The binder covers a surface where strands meet helices on an antibiotic biosynthesis monooxygenase from Rhodobacterales. A strand there offers backbone groups for hydrogen bonding, and hydrophobic side chains cluster beside it. The binder is a nanobody, with three binding loops called CDR1, CDR2 and CDR3. Every structure and binding outcome here comes from a predictive model, and none is measured.

Target sequence: MTQIAETVTFKLAADVTKEDFVNIMKGTESFVRNADGFVFRRLSAGDDGLWTDTVIWADMDCAQSAAAAFPKQDFAPAVMAAIAPDTVTMRHDAIHWTIGAS

Starting nanobody: EVQLVESGGGLVQPGRSLTLSCAASGFTVSINAMGWYRQAPGKQRELVAAILSQFTLYADSVKGRFTISRDNAKNSIYLQMNSLRPEDTALYYCAKIVDNWSVKNLLGNVAYWGQGTQVTVSS

The predicted pose of the binder on its target:
């Protein structure tokens, strides 16, 4: 199976602080950790205010299933309200090579 | 085979409502980004409304009047159009959006188009 990098970039909604957003996103941990095919997640931000949320999935079906389930979760409204929707990009890229630290 | 079949267009008076439907086959609407676009005579095709994962987006010209929705059991999306105006006259298209999309380029991110359904708002 080819692993998939799901990469979402966005800016935060007005008046949402970095600390507030990280706390909101921590509320998604149990859902993502227990989702079928979950491999890895990283949330980062640049000094230009652009955030990047990367999740690695075992395959595209797993990524799509998690995306379909996300809106039904109790935390979903808070996550969506914290993101400026006109700034969102979404990618699903096939992973061809990975190195991790030991 | 991917197919998108729009219906519900017609001639209506200003201020009235219409509901457009788009039945999809060959893929699952509930897990795909989908949109409604329109093209008025002599104008470029433009986004009207989109469902992108959890986000719903609307063109400024239709906010508060139009609502996009989906019915996963019927594998369909809808556009509820209220308070119609003559400037809403256009050919309306249902579209499947690619998996790699950007909100700022949703017109260029269409994978499949429907045939279109005509909406005419006229006295």
């Amino acid at each position: 199976m080819t692993q998939i990098a799901e990469t979402v970039t966005f800016k935060l909604a007005a008046d949402v602080t970095k600390e507030d957003f990280v706390n909101i996103m921590k509320g998604t941990e149990s859902f993502v950790r227990n989702a079928d095919g979950f491999v890895f997640r990283r949330l980062s931000a640049g000094d230009d205010g652009l955030w990047t949320d990367t999740v690695i999935w075992a395959d595209m079906d797993c990524a799509q299933s998690a995306a379909a389930a996300f809106p039904k979760q109790d935390f979903a409204p808070a996550v969506m309200a914290a993101i400026a929707p006109d700034t969102v990009t979404m990618r699903h890229d096939a992973i061809h090579w990975t190195i991790g630290a030991s | 085979e991917v197919q998108l079949v729009e219906s519900g267009g017609g001639l209506v008076q200003p201020g009235r409502s219409l509901t457009l439907s788009c039945a999809a086959s060959g893929f699952t609407v509930s897990i795909n980004a989908m949109g409604w676009y329109r093209q008025a005579p002599g104008k470029q095709r433009e986004l009207v409304a989109a469902i992108l994962s959890q986000f719903t987006l609307y063109a400024d010209s239709v906010k508060g009047r139009f609502t996009i929705s989906r019915d996963n059991a019927k594998n369909s999306i809808y556009l509820q159009m209220n308070s119609l105006r003559p400037e809403d006259t256009a050919l309306y298209y249902c579209a499947k959006i690619v998996d790699n999309w950007s909100v700022k380029n949703l017109l260029g991110n269409v994978a499949y188009w429907g045939q279109g359904t005509q909406v005419t708002v006229s006295s």

Residues are numbered sequentially along each chain, without an antibody numbering scheme. At the start, CDR3 residues Asp99 to Val103 run alongside the target strand from Val88 to His92. In CDR2, Gln54 and Phe55 face the hydrophobic patch around target Met80, and in CDR1, Ile31 rests against target Gln64. Each design is made from the best so far, the current lead, and compared with it.

## Design 1: Q54F

Is Q54F, in CDR2, expected to enhance or reduce affinity?

Result: It is expected to enhance it, and this design becomes the current lead.

The glutamine lies against target Phe70, Pro71 and Met80. The phenylalanine keeps Phe70 and reaches the target's Val8 and Val88, while binder Phe55 loses contact with target Ile83. An aromatic ring probably suits these nonpolar neighbours better than an amide, which is costly to bury without hydrogen bonds.

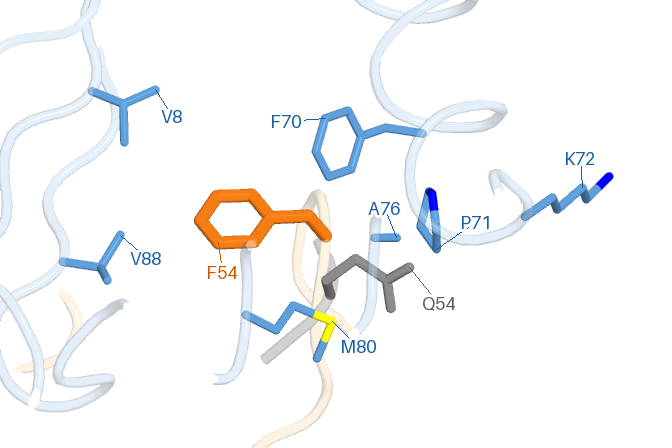
Q54F, with the old side chain in gray, the new one in orange, and target residues including Val8, Phe70, Met80 and Val88 in blue. Dashes in these pictures mark polar contacts in a single prediction; the text follows the consensus of the predictions, so the two can differ.

## Design 2: D99I

Would D99I, in CDR3, be a gain or a loss for predicted binding?

Result: A large loss.

Binder Asp99 touches target Met60 and hydrogen-bonds through its backbone to target His92. With isoleucine, the model cannot place the nanobody reliably, so there are no new contacts to inspect. A hydrophobic side chain that branches close to the backbone may fit this stretch of loop poorly.

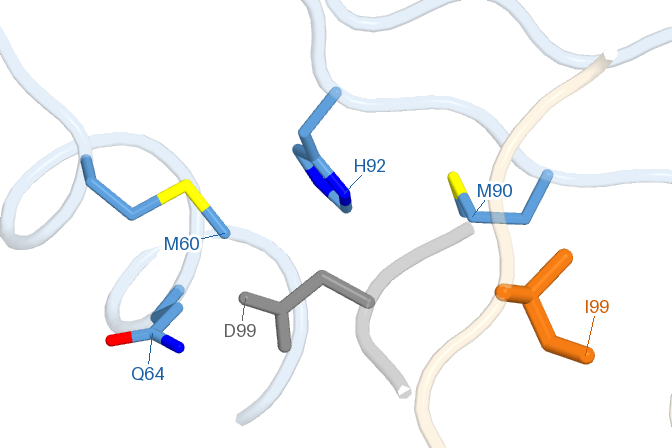
D99I overlaid on the earlier design's pose, with target Met60, Gln64, Met90 and His92.

## Design 3: V103L

Does V103L, in CDR3, leave predicted binding better or worse than the current lead's?

Result: Worse.

Like valine, leucine touches target Asp86 and Val88 and keeps the backbone hydrogen bond with Val88. Next door, however, binder Ser102 loses contact with target Thr89. The longer side chain may nudge the loop out of its close fit along the strand.

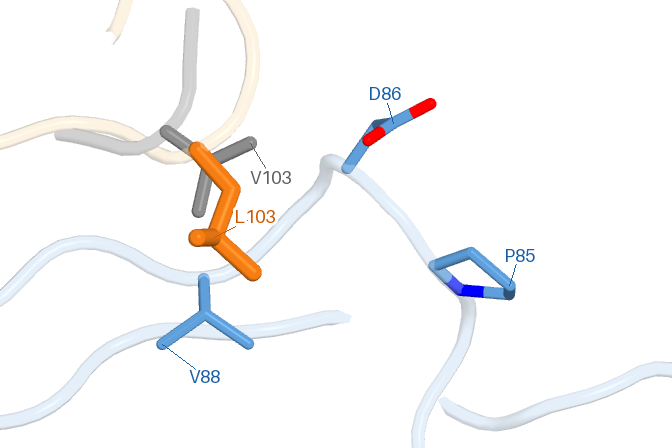
V103L beside target Pro85, Asp86 and Val88.

## Design 4: W101V

Should we expect W101V, in CDR3, to raise or lower affinity?

Result: It is expected to lower it sharply.

Binder Trp101 covers target Val88 and Met90, and its backbone pairs with that of Met90. The valine variant has no dependable binding position. Valine is also hydrophobic and has the same backbone groups, so the broad indole ring is probably what is missed.

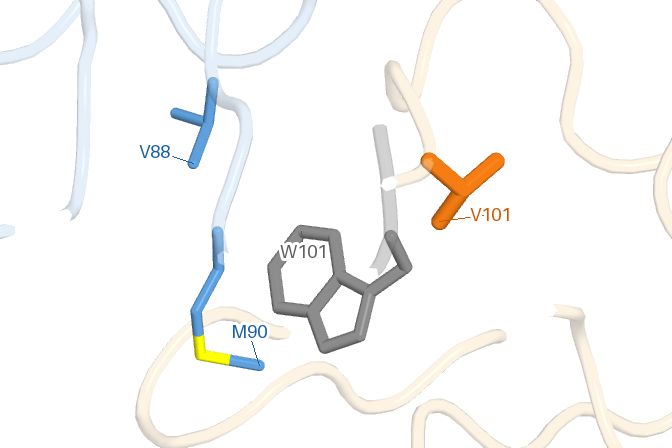
W101V with target Val88 and Met90.

## Design 5: I31L/D99R/S102T/V103F

Would I31L/D99R/S102T/V103F, spanning CDR1 and CDR3, be a gain or a loss for modelled binding?

Result: A large loss.

The old contacts at all four positions survive. Binder Leu31 adds a backbone hydrogen bond to target Gln64, the arginine adds packing against target His92, and the new phenylalanine reaches target Pro85. Elsewhere, binder Phe54 loses target Val88. These contacts do not explain so large a drop, and no single mutation can be blamed.

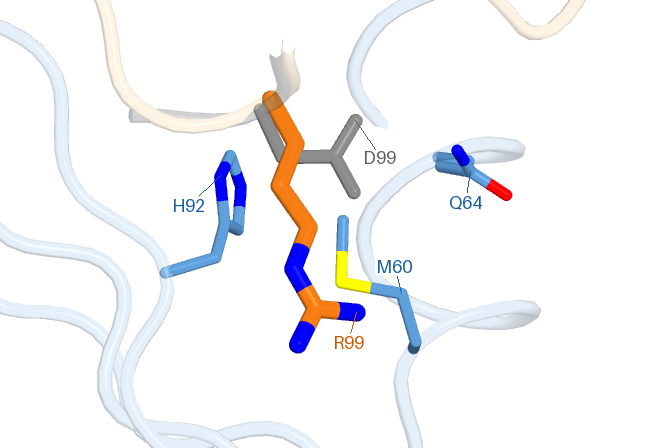
D99R near target Met60, Gln64 and His92.

## Design 6: N100Q

Is the nanobody predicted to bind better or worse with N100Q in CDR3?

Result: Far worse.

Binder Asn100 lies against target Arg91 and hydrogen-bonds to the backbone of target His92. Glutamine carries the same amide one carbon farther out, yet the model finds no convincing arrangement for the complex. Hydrogen bonds are sensitive to distance and angle, so the asparagine's exact reach probably matters.

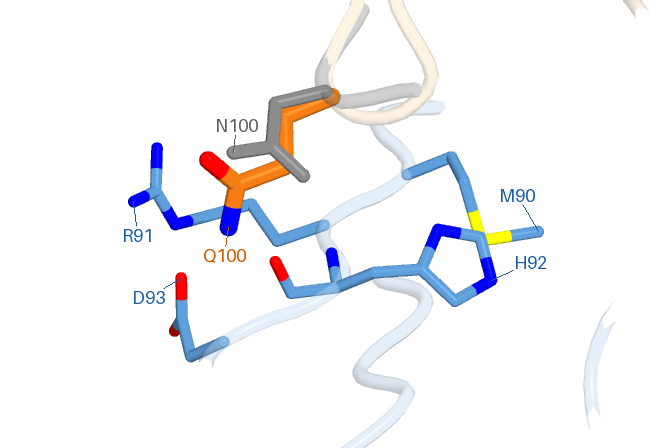
N100Q overlaid on the earlier design's pose, with target Met90, Arg91, His92 and Asp93.

## Design 7: N32S/S53N/F55V/N100T

Is N32S/S53N/F55V/N100T, which alters all three loops, expected to enhance or reduce affinity?

Result: It is expected to reduce it greatly.

In the current lead, Asn32 only grazes target Gln64, and Ser53 brushes target Ala67, Pro71 and Met90. Binder Phe55 sits against target Met80, Pro85 and Val88, while binder Asn100 bonds to the strand. The variant cannot be placed with confidence. Changing those last two well-engaged residues is the likelier cause, but this design cannot separate the four effects.

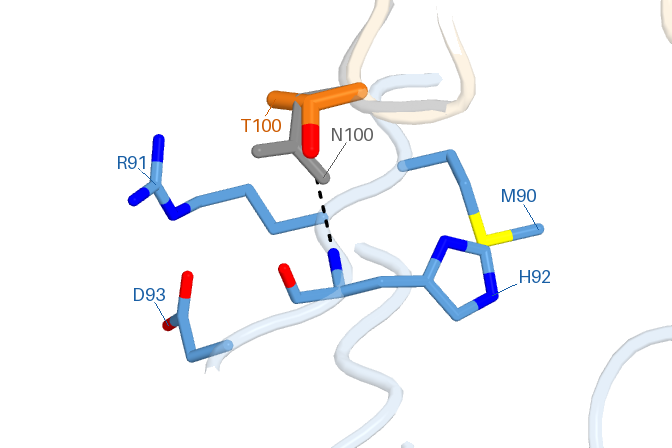
N100T beside target Met90, Arg91, His92 and Asp93.

## Design 8: F55I

Would F55I, in CDR2, bring a gain or a loss in predicted binding?

Result: A large loss.

The ring that meets target Met80, Pro85 and Val88 is gone, and no reliable bound structure emerges. Hydrophobicity alone seems insufficient here. Isoleucine, like the valine in Design 7, branches at its first side-chain carbon, the beta carbon, and that shape may be the difficulty.

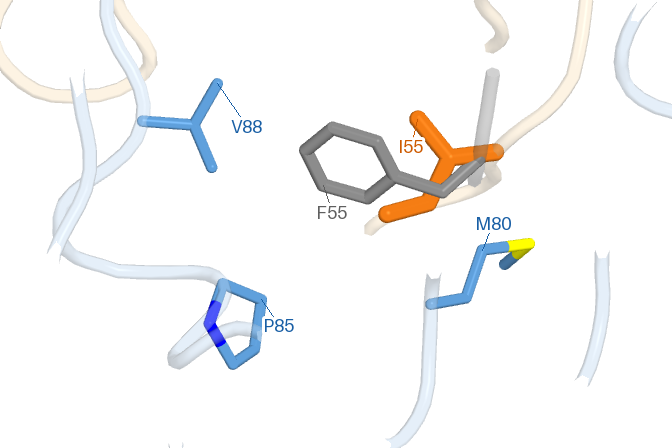
F55I overlaid on the earlier design's pose, with target Met80, Pro85 and Val88.

## Design 9: D99W

Does D99W leave modelled binding better or worse than the current lead's?

Result: Far worse.

With aspartate, this CDR3 position sits by target Met60 and His92. With tryptophan, the nanobody's placement becomes uncertain. Taken with D99I, this suggests that hydrophobic bulk is unwelcome here, despite the nearby methionine.

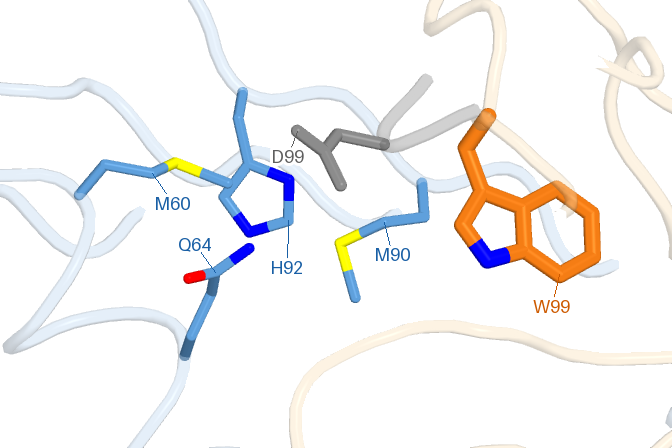
D99W overlaid on the earlier design's pose, with target Met60, Gln64, Met90 and His92.

## Design 10: D99E

Should we expect D99E to raise or lower affinity?

Result: Neither. Predicted binding is about the same, and the current lead keeps Asp99.

Glutamate retains the contact with target Met60 but lacks the backbone hydrogen bond to target His92. A slightly longer acidic side chain appears tolerable, and that bond does not seem indispensable.

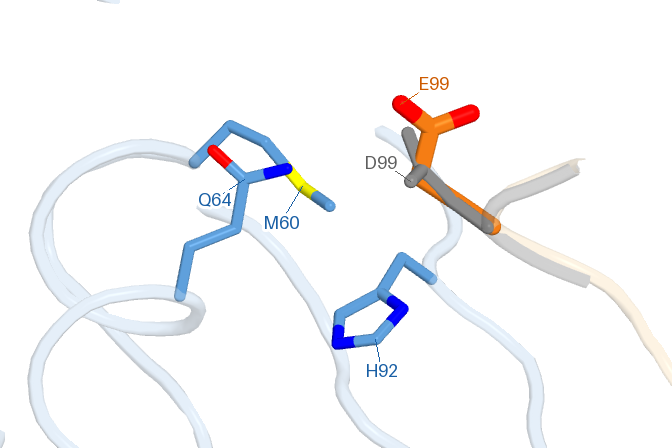
D99E near target Met60, Gln64 and His92.

## Design 11: I31G

Would I31G, in CDR1, be a gain or a loss for computed binding?

Result: A gain, and I31G joins Q54F in the current lead.

Isoleucine presses against target Gln64, whereas glycine only skims Gln64, Ala67 and Ala68 on the target's helical surface. Meanwhile, binder Asn32 gains a hydrogen bond to Gln64. Removing the side chain may let the loop settle more comfortably, so a mutation's neighbours deserve a look too.

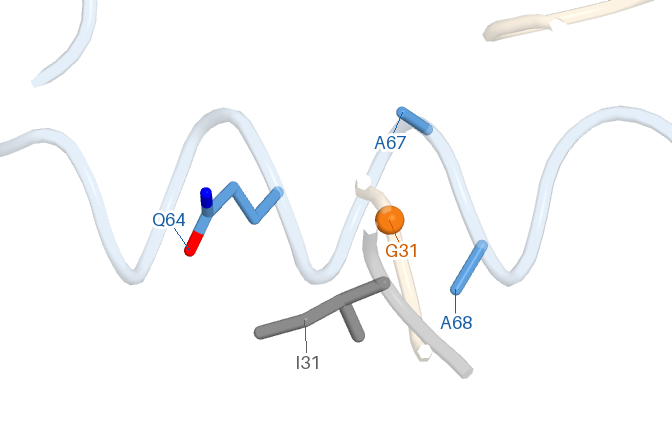
I31G with target Gln64, Ala67 and Ala68.

## Design 12: F55L/L57I/D99S/N109S

Is predicted binding better or worse with F55L/L57I/D99S/N109S, spread over CDR2 and CDR3?

Result: Better, and all four mutations are carried forward.

Binder residue 55 trades target Met80 for Pro85 while keeping Val88. Binder Ser99 gives up target Met60 but retains both the packing and the backbone hydrogen bond with target His92. Binder residue 57 still only brushes target Pro85, and residue 109 still has no lasting contact. The bond from binder Asn32 to target Gln64 drops out.

The contacts do not account for the gain, and no one mutation earns the credit. Still, leucine is not beta-branched and serine is small and polar, which fits our reading of positions 55 and 99.

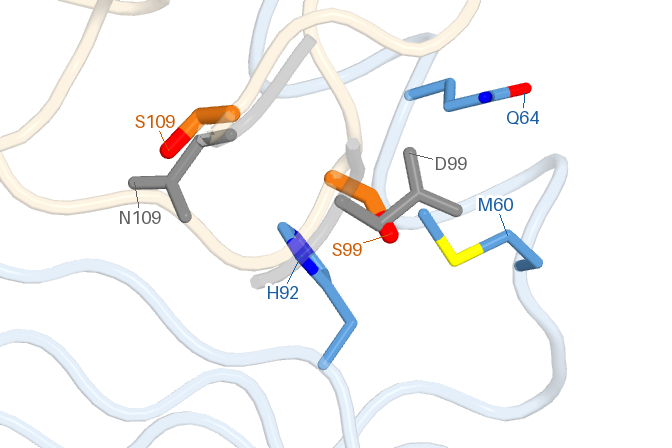
D99S/N109S, shown with target Met60, Gln64 and His92.

## Design 13: S99I

Is S99I, in CDR3, expected to enhance or reduce affinity?

Result: It is expected to reduce it greatly.

Serine lies against target His92 and bonds to it through the backbone, while the isoleucine variant has no trustworthy placement. Isoleucine now fares badly in two backgrounds. Since the current lead manages without aspartate, the trouble is probably isoleucine's shape or hydrophobicity rather than a missing charge.

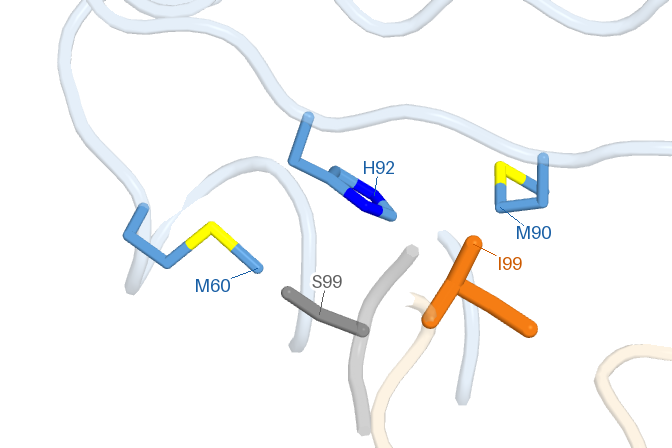
S99I overlaid on the earlier design's pose, with target Met60, Met90 and His92.

## Design 14: V98G

Would V98G, in CDR3, be a gain or a loss for predicted binding?

Result: A gain, and this design becomes the current lead.

Neither valine nor glycine touches the target consistently, so contacts offer no explanation. Glycine allows backbone angles that valine cannot adopt, which might ease the following residues into place along the target strand.

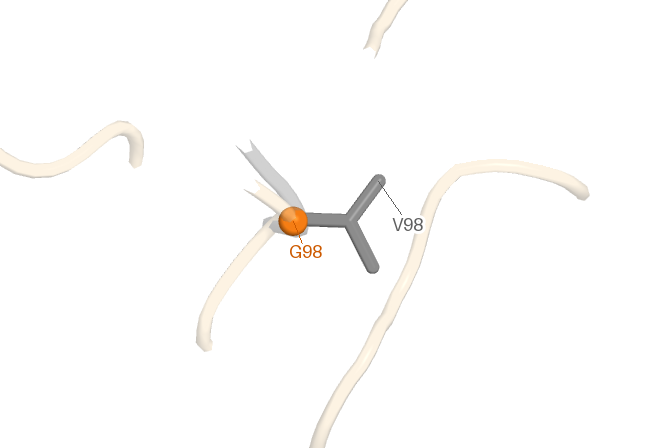
V98G, with no target residue near enough to be drawn.

## Design 15: N105D

Does N105D, in CDR3, leave modelled binding better or worse?

Result: Neither. Predicted binding looks about equal, and the current lead keeps Asn105.

The position makes no persistent contact with the target before or after. The mutation adds a negative charge with little change in shape, and that charge apparently finds little to attract or repel.

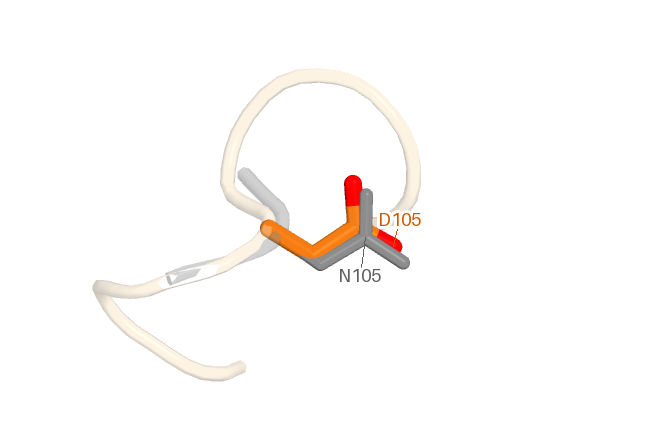
N105D, with no target residue within drawing range.

## Design 16: N100W

Should we expect N100W, in CDR3, to raise or lower affinity?

Result: It is expected to lower it sharply.

Tryptophan still rests against target Arg91, but the hydrogen bond to the backbone of target His92 disappears. Binder Phe54 also loses its contact with target Ile83. As with N100Q, a short, well-positioned amide seems hard to replace.

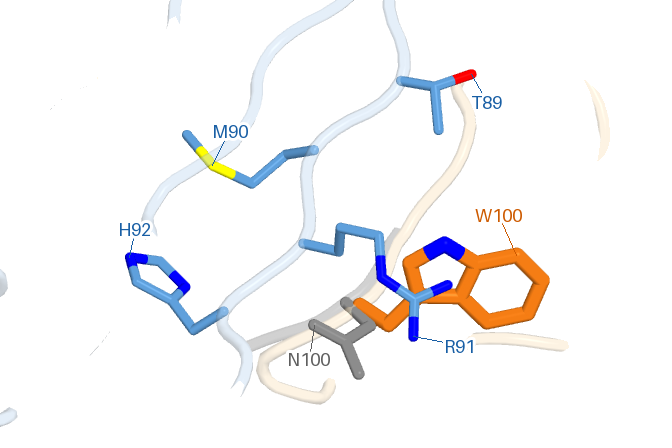
N100W beside target Thr89, Met90, Arg91 and His92.

## What this target wants from a binder

The best overall is Design 14, which carries I31G/Q54F/F55L/L57I/V98G/D99S/N109S. It is predicted to bind far better than the start, and its interface is modelled with confidence.

Final nanobody: EVQLVESGGGLVQPGRSLTLSCAASGFTVSGNAMGWYRQAPGKQRELVAAILSFLTIYADSVKGRFTISRDNAKNSIYLQMNSLRPEDTALYYCAKIGSNWSVKNLLGSVAYWGQGTQVTVSS

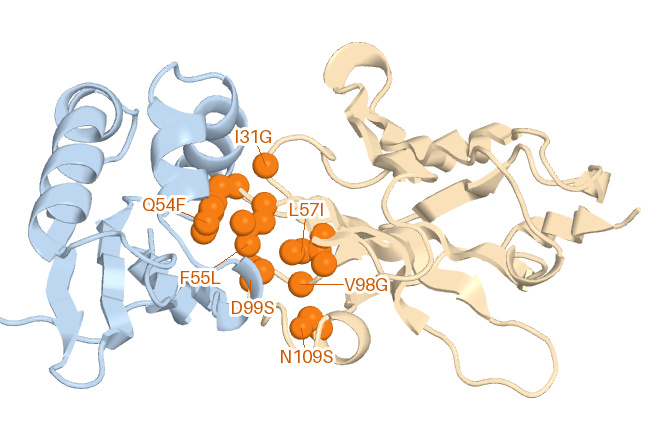
The whole final complex, with the target in pale blue, the binder in pale orange, and side chains that differ from the start as orange spheres.

The predictions favor a CDR3 that pairs with the target strand, joining the backbones of binder Trp101 and Val103 to those of target Met90 and Val88, with binder Ser102 against target Thr89 between them. They favor asparagine at binder position 100 to bond with the backbone of target His92, a broad aromatic ring at 101, and valine over leucine at 103. Position 99 accepts a small polar or acidic side chain.

In CDR2, they favor Phe54 among target Val8, Phe70, Met80, Ile83 and Val88, with leucine or phenylalanine beside it at 55. Glycine is preferred to the starting residues at binder positions 31 and 98, although it makes little or no contact, and in the final model binder Asn32 again hydrogen-bonds to target Gln64.

The predictions argue against giving the binder hydrophobic bulk at 99, a longer or larger residue at 100, valine in place of the ring at 101, or a beta-branched side chain at 55.